The binder covered a surface of strands, loops and a helical patch on a GIY-YIG domain-containing protein from Bacteroidota. The binder was a nanobody, numbered here sequentially along its chain. All structures and binding effects below were predicted by computation, and none was measured.

Target sequence: MFDELEKYKENGHFFFQKGDNLKNVSKNVPDKPGVYYFLRLRKGKIDLVYIGKSGTMMQNGLFRNQLLKNRLNNKQGGMKRQFFLDLKLADEEIDAVDIYWFVTHNEQHHDLPAFVEGILLQRYFEMYGELPEWNSGF

Starting nanobody: QVQLVESGGGLVRPGGSLRLSCAASGSISSLDMMGWYRQAPGKQRELVARIYKDGSIFYADSVKGRFTISRDNAKNAVYLQMNSLKPEDTAVYYCNAADLKDKITQYWGQGTQVTVSS

Co-folded model of the target and the binder:
């Protein structure tokens, strides 16, 4: 998807479809700092609809709560992400959401998730002239 | 450029089986996913099954347990084994592939008719 993510070898993806439990389908996501994005699979179309990050570095150089696994299972749009995704699938008649995640800070890389997220949003804007549909702002 | 050509459609009785094939040509090493969609008359195109470069597989709920997607890297082909076919499976089946590098690029075959009828 993005050339800038190719260096991050600790990565994966999982699907969310109607009836799925988000905690269960995301169970293999490591609880490490990184970025993620959502592909909406709907009626033959594939759209990148959301770019996010997990892990805020504090002044002391340590990360606070809400690393990748916990952030993916937290909130979106002012509600639990499980519920947000359930509503989106129903309202938009979505076949599945394909969620990609990348660890940007580990033994091999020390890239801040907010910086990497900014790069991805900038690249998306350069490609499309807008932010992803499910992002509310930047 | 990628070109996709489907084959294997036809007429079959309920409970029967068909195997669809999709031959890919061109720069297929860049494809992140390949799969099958179907469209019945008067309906929107729907995803049936998808196989990813990393071996991940997705099935629509309506076909789980009856359909099996597979790929043969040596032949640059993707297959859909359709068992226990029902009249509701009647549709034009389209091979699909996607390259997720930069802008998402999708490729479509011309489709093959599958008719399940007594």
């Amino acid at each position: 998807m993005f050339d800038e993510l190719e260096k991050y070898k600790e990565n994966g993806h999982f699907f969310f479809q109607k009836g799925d439990n988000l905690k269960n389908v995301s169970k293999n996501v490591p609880d490490k700092p990184g970025v993620y994005y959502f592909l909406r699979l709907r009626k033959g179309k594939i759209d990148l609809v959301y770019i996010g990050k997990s892990g805020t570095m504090m002044q002391n150089g340590l990360f606070r709560n809400q690393l990748l696994k916990n952030r993916l299972n937290n909130k979106q749009g002012g509600m639990k992400r499980q519920f947000f995704l359930d509503l989106k699938l129903a309202d938009e008649e979505i076949d599945a959401v394909d969620i990609y995640w990348f660890v940007t800070h580990n033994e091999q890389h020390h890239d801040l998730p907010a910086f990497v997220e900014g790069i991805l949003l900038q690249r998306y804007f350069e490609m499309y002239g807008e932010l992803p549909e499910w992002n509310s702002g930047f | 450029q990628v070109q996709l050509v489907e084959s294997g459609g036809g007429l079959v009785r309920p409970g029967g089986s068909l195997r669809l094939s999709c031959a890919a040509s061109g720069s297929i090493s860049s494809l992140d996913m390949m799969g099958w969609y179907r469209q019945a008359p008067g309906k929107q195109r729907e995803l049936v099954a998808r196989i990813y470069k990393d071996g991940s597989i997705f099935y629509a709920d309506s076909v789980k347990g009856r359909f099996t997607i597979s790929r043969d890297n040596a032949k640059n082909a993707v297959y859909l084994q359709m068992n226990s076919l029902k009249p509701e499976d009647t549709a034009v089946y389209y091979c699909n592939a996607a390259d997720l590098k930069d802008k998402i690029t999708q490729y479509w075959g011309q489709g093959t008719q599958v008719t399940v009828s007594s």

## Mutant 1: position 102

The starting design had no reliable pose. Swapping its CDR3 aspartate 102 to isoleucine ranked higher and gave the best design so far. Ile102 packed against the target's Phe2, Arg123, Tyr124 and Met127, while its backbone hydrogen-bonded to Met1 and Tyr128. This largely nonpolar patch probably suited a hydrocarbon side chain better than a carboxylate.

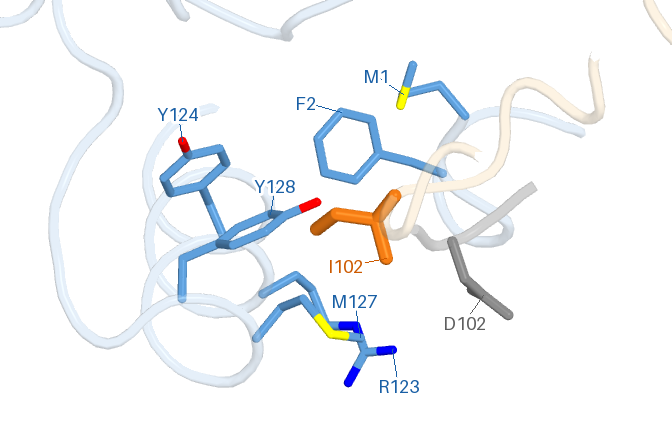
Aspartate 102 to isoleucine near the target's Phe2, Tyr124 and Met127, with the old side chain gray, the new one orange and target residues blue. The close-ups each come from a single predicted structure, whose polar contacts are dashed; a bond that most other predictions lack is treated as absent in the text.

## Mutant 2: position 98

Changing CDR3 alanine 98 to valine ranked lower. Valine packed on the target's Ile46, which alanine had only grazed, and the binder's Leu100 gained contacts. However, the binder's Leu47, Arg50 and Phe58 lost their packing on the target's Asp95, Leu41 and Ala96, respectively, perhaps outweighing those gains.

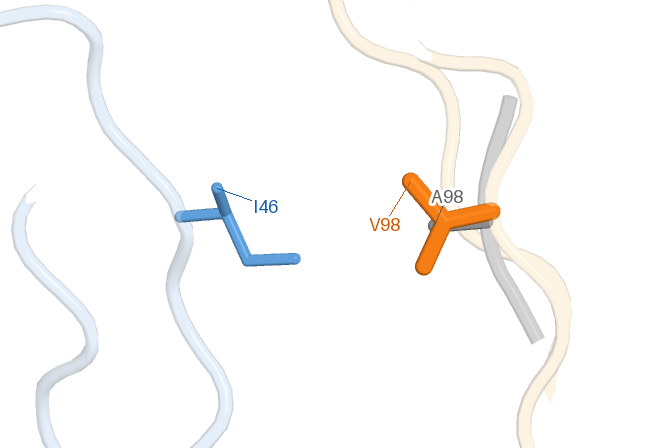
Alanine 98 to valine beside the target's Ile46.

## Mutant 3: positions 50 and 103

Two swaps, CDR2 arginine 50 to tryptophan and CDR3 lysine 103 to arginine, together ranked higher, and both were kept. Trp50 retained packing on the target's Leu41 and added Ile46, whose backbone also gained a hydrogen bond from the binder's Gln106. Arg103 lay against the target's Met127, as lysine had. This mutant alone could not apportion the credit.

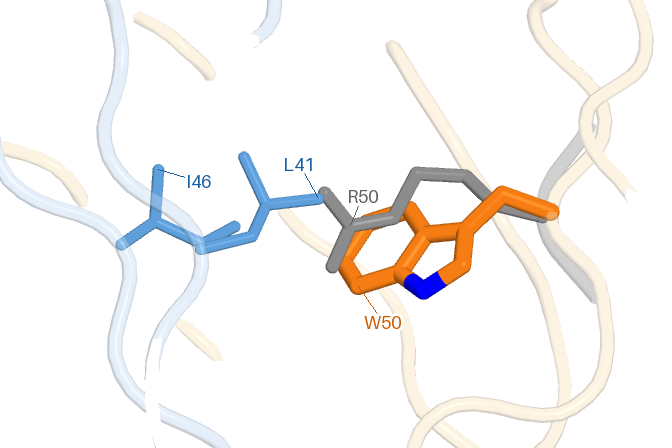
Arginine 50 to tryptophan near the target's Leu41 and Ile46.

## Mutant 4: position 102

The ranking fell with isoleucine 102 to alanine. Alanine still touched the target's Phe2 and Met127 and bonded to Met1, but lost Arg123, Tyr124 and the bond to Tyr128. It was probably too short for the patch, although the binder's Arg103 gained a hydrogen bond to the Met127 backbone.

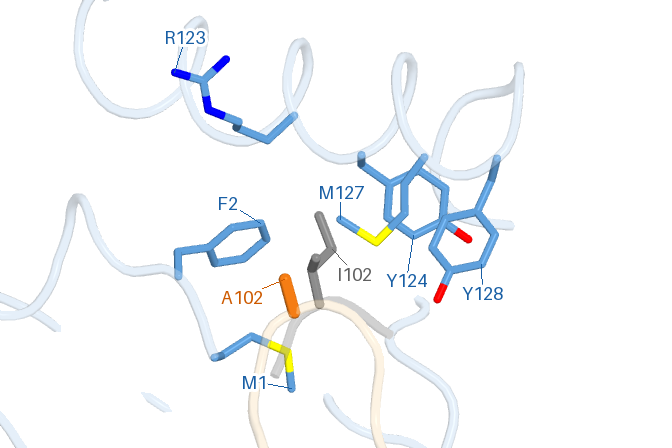
Isoleucine 102 to alanine near the target's Phe2, Arg123, Tyr124 and Met127.

## Mutant 5: position 101

CDR3 lysine 101 to arginine ranked about the same and was not kept. Lysine had brushed the target's Met1, whereas arginine formed a salt bridge with Asp3. Water competes for exposed charges, which may explain why the pairing added little.

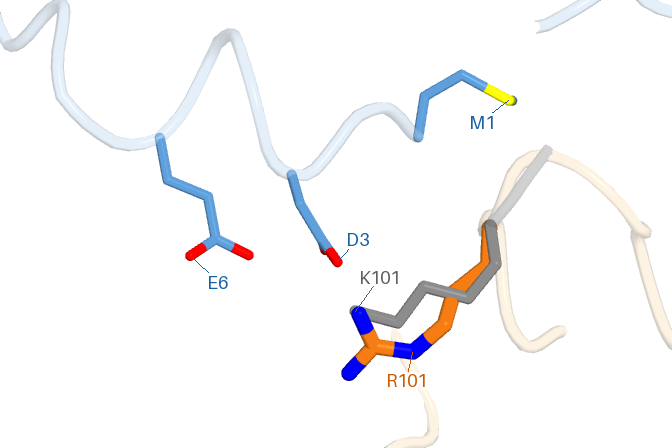
Lysine 101 to arginine near the target's Met1, Asp3 and Glu6.

## Mutant 6: position 57

Trimming CDR2 isoleucine 57 to valine left the ranking essentially unchanged, and isoleucine stayed. Both side chains made only glancing contact with the target's Phe15, so little seemed to depend on them.

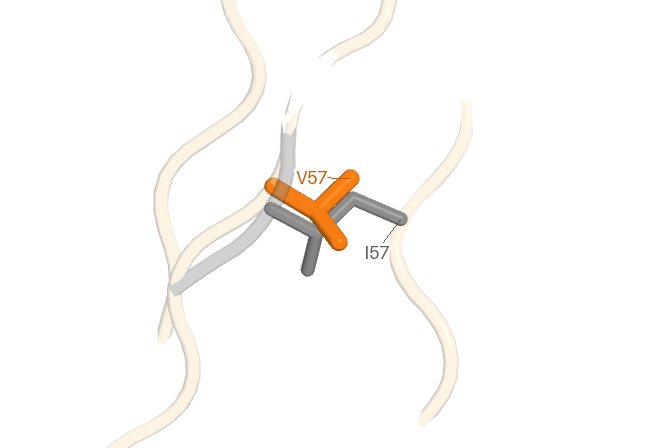
Isoleucine 57 to valine, with no target residue close enough to draw.

## Mutant 7: positions 52 and 101

Combining CDR2 tyrosine 52 to tryptophan with lysine 101 to arginine ranked lower. Tyr52 had packed on the target's His13 and Phe15 and hydrogen-bonded to Asp98. Tryptophan touched all of them but lost the bond, while Arg101 again paired with the target's Asp3. Since Arg101 alone had been neutral, tryptophan was the likelier cause.

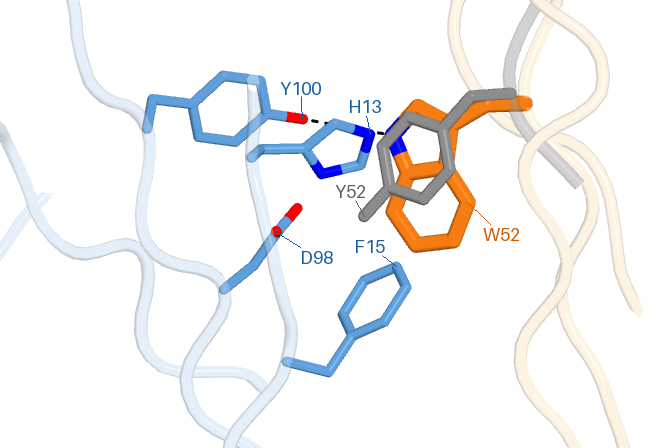
Tyrosine 52 to tryptophan near the target's His13, Phe15 and Asp98.

## Mutant 8: position 104

With CDR3 isoleucine 104 to tryptophan, the design ranked far lower. Isoleucine had nestled against the target's Met1, Ile46 and Asp47, but the mutant could not be placed with confidence. The bulky indole probably did not fit there.

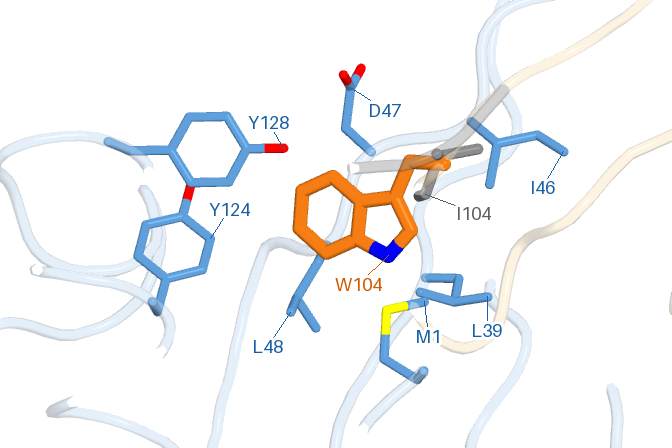
Isoleucine 104 to tryptophan, laid onto the earlier design's pose near the target's Met1, Ile46 and Asp47.

## Mutant 9: position 102

Isoleucine 102 to leucine ranked higher, and this became the best design so far. Leucine preserved isoleucine's contacts and added packing on the target's Tyr128. Branching farther from the backbone may have let it fill the patch more fully. The backbone of the binder's Tyr59 also gained a hydrogen bond to the target's Gln17.

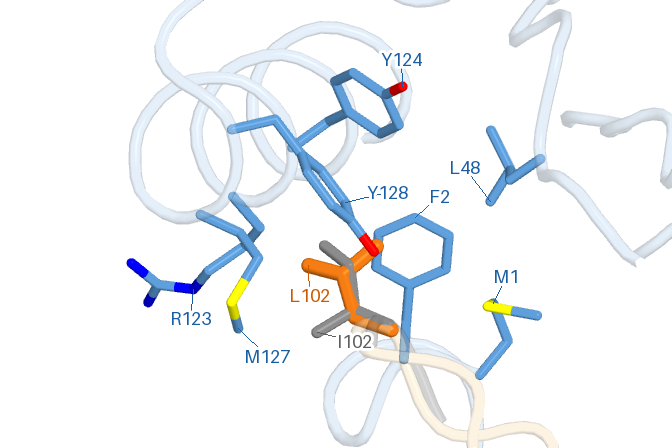
Isoleucine 102 to leucine near the target's Phe2, Tyr124, Met127 and Tyr128.

## Mutant 10: position 56

A far lower ranking followed CDR2 serine 56 to aspartate. Both residues hydrogen-bonded to the target's His13, though the bond from the binder's Tyr59 to Gln17 disappeared. The contacts did not explain so large a drop; the cost of partly burying a charge was one possibility.

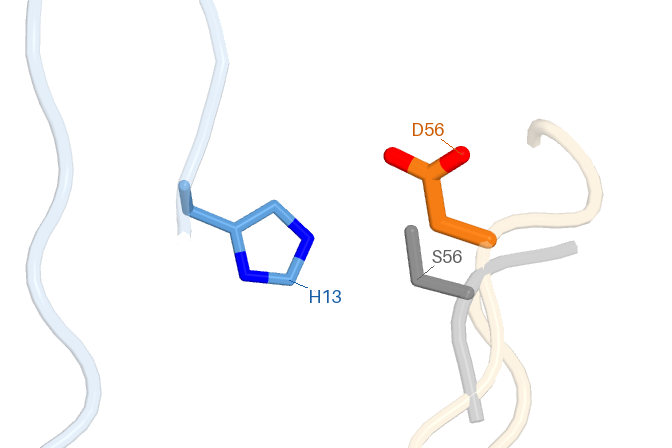
Serine 56 to aspartate beside the target's His13.

## Mutant 11: position 50

Reverting tryptophan 50 to arginine ranked lower. Arginine held the target's Leu41 but not Ile46, and the binder's Leu100, Ile104 and Gln106 each lost a contact. With Arg103 still present, this isolated a benefit of tryptophan over arginine, plausibly because a ring suited these nonpolar strand residues.

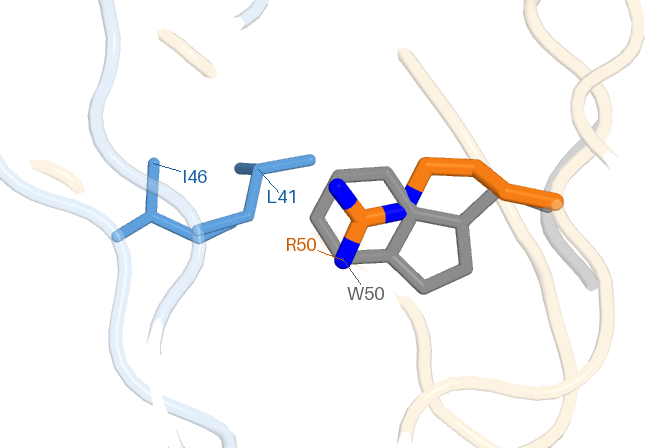
Tryptophan 50 to arginine near the target's Leu41 and Ile46.

## Mutant 12: position 98

Alanine 98 to valine, on the current background, ranked about level and was set aside. Valine again packed on the target's Ile46, but the binder's Leu100 lost that contact, and its Leu47 and Tyr59 let go of Asp95 and Gln17. In both backgrounds, valine seemed to trade contacts without net gain.

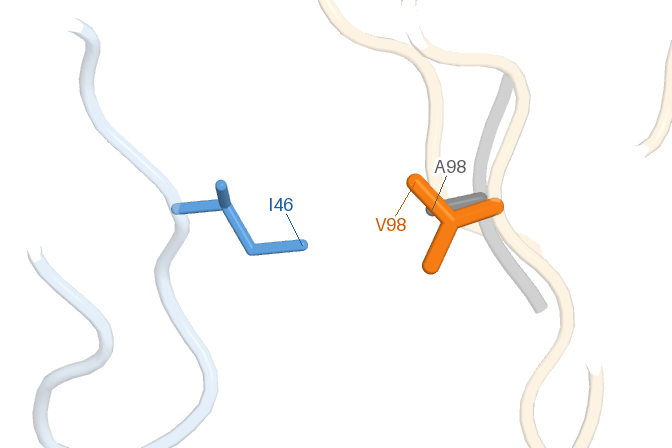
Alanine 98 to valine next to the target's Ile46.

## Mutant 13: position 102

Replacing the binder's leucine 102 with glycine ranked lower. The backbone bond to the target's Met1 survived, but all packing at this position vanished, along with the bond to Tyr128. The binder's Arg103 picked up packing on Tyr128, apparently too little to compensate.

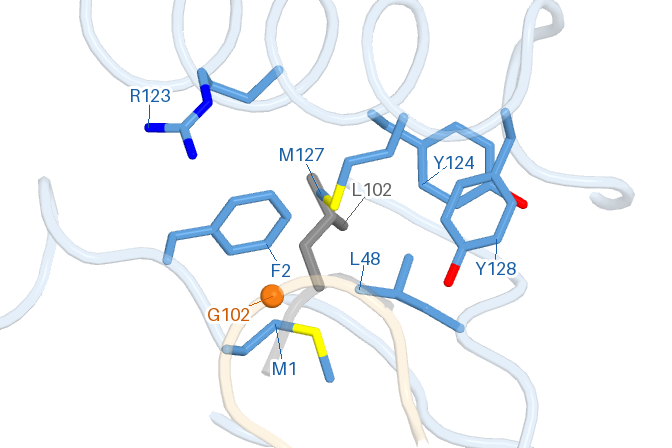
Leucine 102 to glycine near the target's Phe2, Tyr124, Met127 and Tyr128.

## Mutant 14: position 58

CDR2 phenylalanine 58 to glycine made little difference to the ranking and was not adopted. The ring had covered the target's Phe15, Gln17 and Ala96, whereas glycine only skimmed Phe15. The binder's Trp50 shifted from Leu41 and Ile46 onto Phe15 and Gln17, and its Met33 took up Leu41. This rearrangement may have offset the loss.

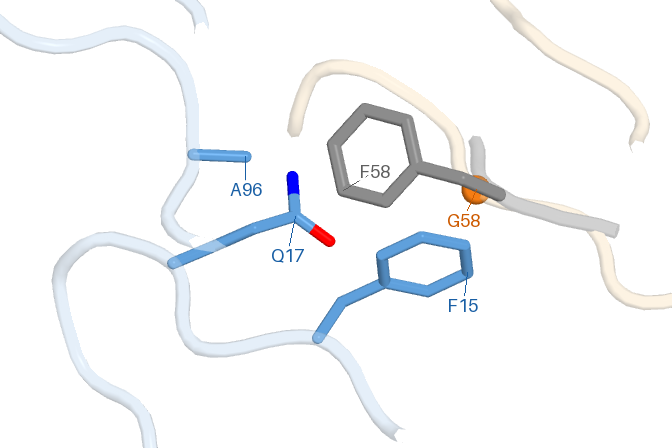
Phenylalanine 58 to glycine near the target's Phe15, Gln17 and Ala96.

## Mutant 15: positions 52 and 101

Tyrosine 52 to tryptophan and lysine 101 to arginine, now alongside Leu102, ranked lower again. Trp52 exchanged the hydrogen bond to the target's Asp98 for one to Tyr100, and Arg101 formed salt bridges with Asp3 and Glu6. The binder's Gln44, Leu47 and Tyr59 lost contacts. The new polar pairings apparently did not repay these losses.

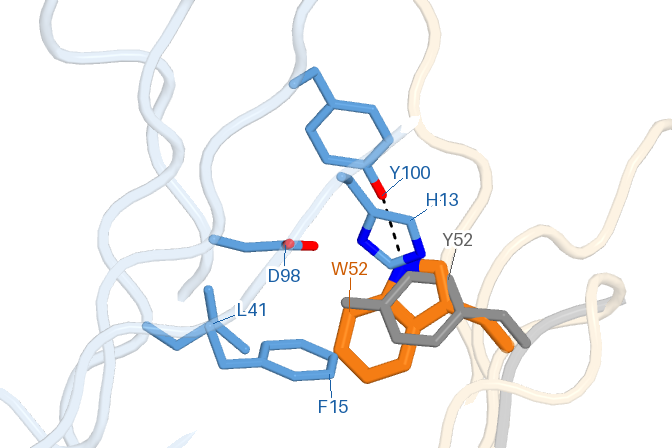
Tyrosine 52 to tryptophan near the target's His13, Phe15, Asp98 and Tyr100.

## Mutant 16: position 100

The swap of CDR3 leucine 100 to glycine lowered the ranking. Glycine kept the backbone bond to the target's Met1 but gave up packing on Leu39 and Ile46, suggesting that the nonpolar side chain mattered in its own right.

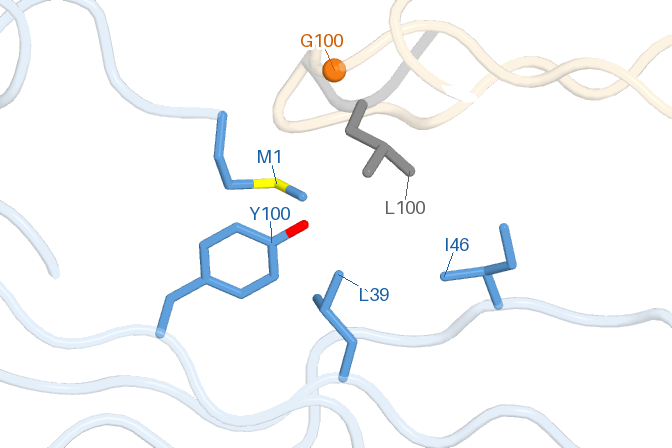
Leucine 100 to glycine near the target's Met1, Leu39 and Ile46.

## Mutant 17: position 103

Arginine 103 to phenylalanine ranked below the best design so far. Both packed on the target's Met127, but only arginine hydrogen-bonded to its backbone. Losing that polar group may have accounted for the decline.

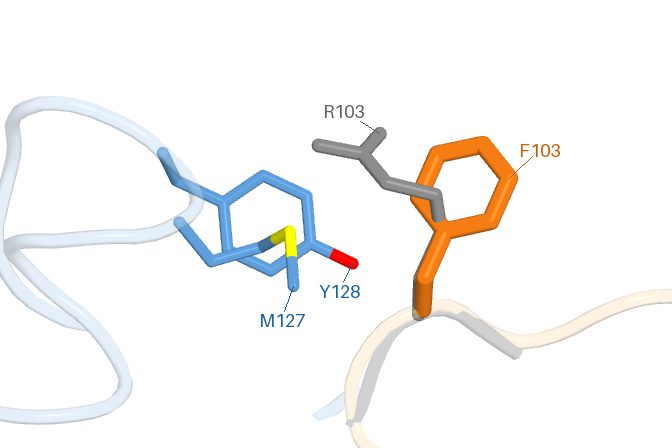
Arginine 103 to phenylalanine near the target's Met127 and Tyr128.

## Mutant 18: position 50

Tryptophan 50 to tyrosine ranked higher and was kept. Tyrosine packed on the target's Leu41 but no longer on Ile46. Meanwhile, the binder's Met33 reached Ile46, its Leu47 reached Leu41 and its Ser56 packed on His13. The smaller ring may have retained nonpolar cover while letting its neighbors settle closer.

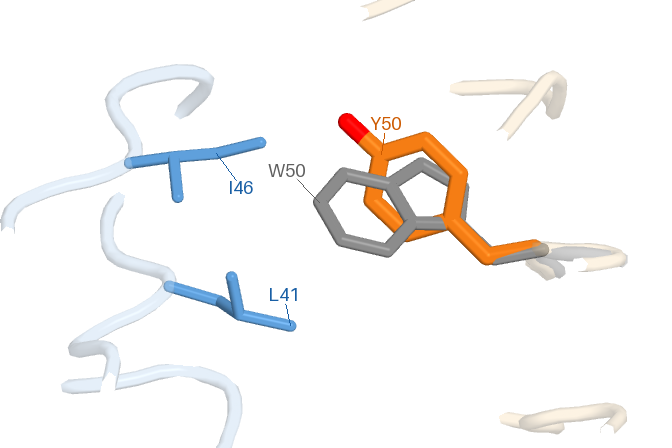
Tryptophan 50 to tyrosine near the target's Leu41 and Ile46.

## The resulting design

Mutant 18 was the best overall, carrying Tyr50, Leu102 and Arg103. It ranked far higher than the start and had a confidently predicted interface.

Final nanobody: QVQLVESGGGLVRPGGSLRLSCAASGSISSLDMMGWYRQAPGKQRELVAYIYKDGSIFYADSVKGRFTISRDNAKNAVYLQMNSLKPEDTAVYYCNAADLKLRITQYWGQGTQVTVSS

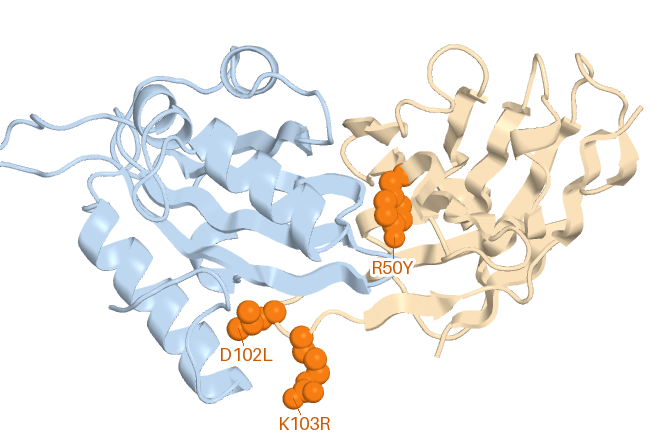
The final complex, with the target pale blue, the binder pale orange and side chains that differ from the start as orange spheres.

## What the target wanted

The predictions favored a nonpolar CDR3 anchored by backbone hydrogen bonds to the target's Met1. Binder position 102 did best with leucine against the target's Phe2 and the helical patch from Arg123 to Tyr128, with isoleucine next. The binder's Leu100 and Ile104 supplied aliphatic packing around the target's Ile46, and arginine was preferred to phenylalanine at binder position 103.

In CDR2, the predictions favored tyrosine at 50 against the target's Leu41, tyrosine at 52 against His13, Phe15 and Asp98, and a neutral serine at 56 beside His13. Binder positions 57, 58 and 101 tolerated the single swaps tried, and valine at 98 brought no gain.

The choices to avoid, by these predictions, were above all tryptophan at 104 and aspartate at 56. Also disfavored were aspartate or very small residues at 102, glycine at 100, arginine at 50 and probably tryptophan at 52.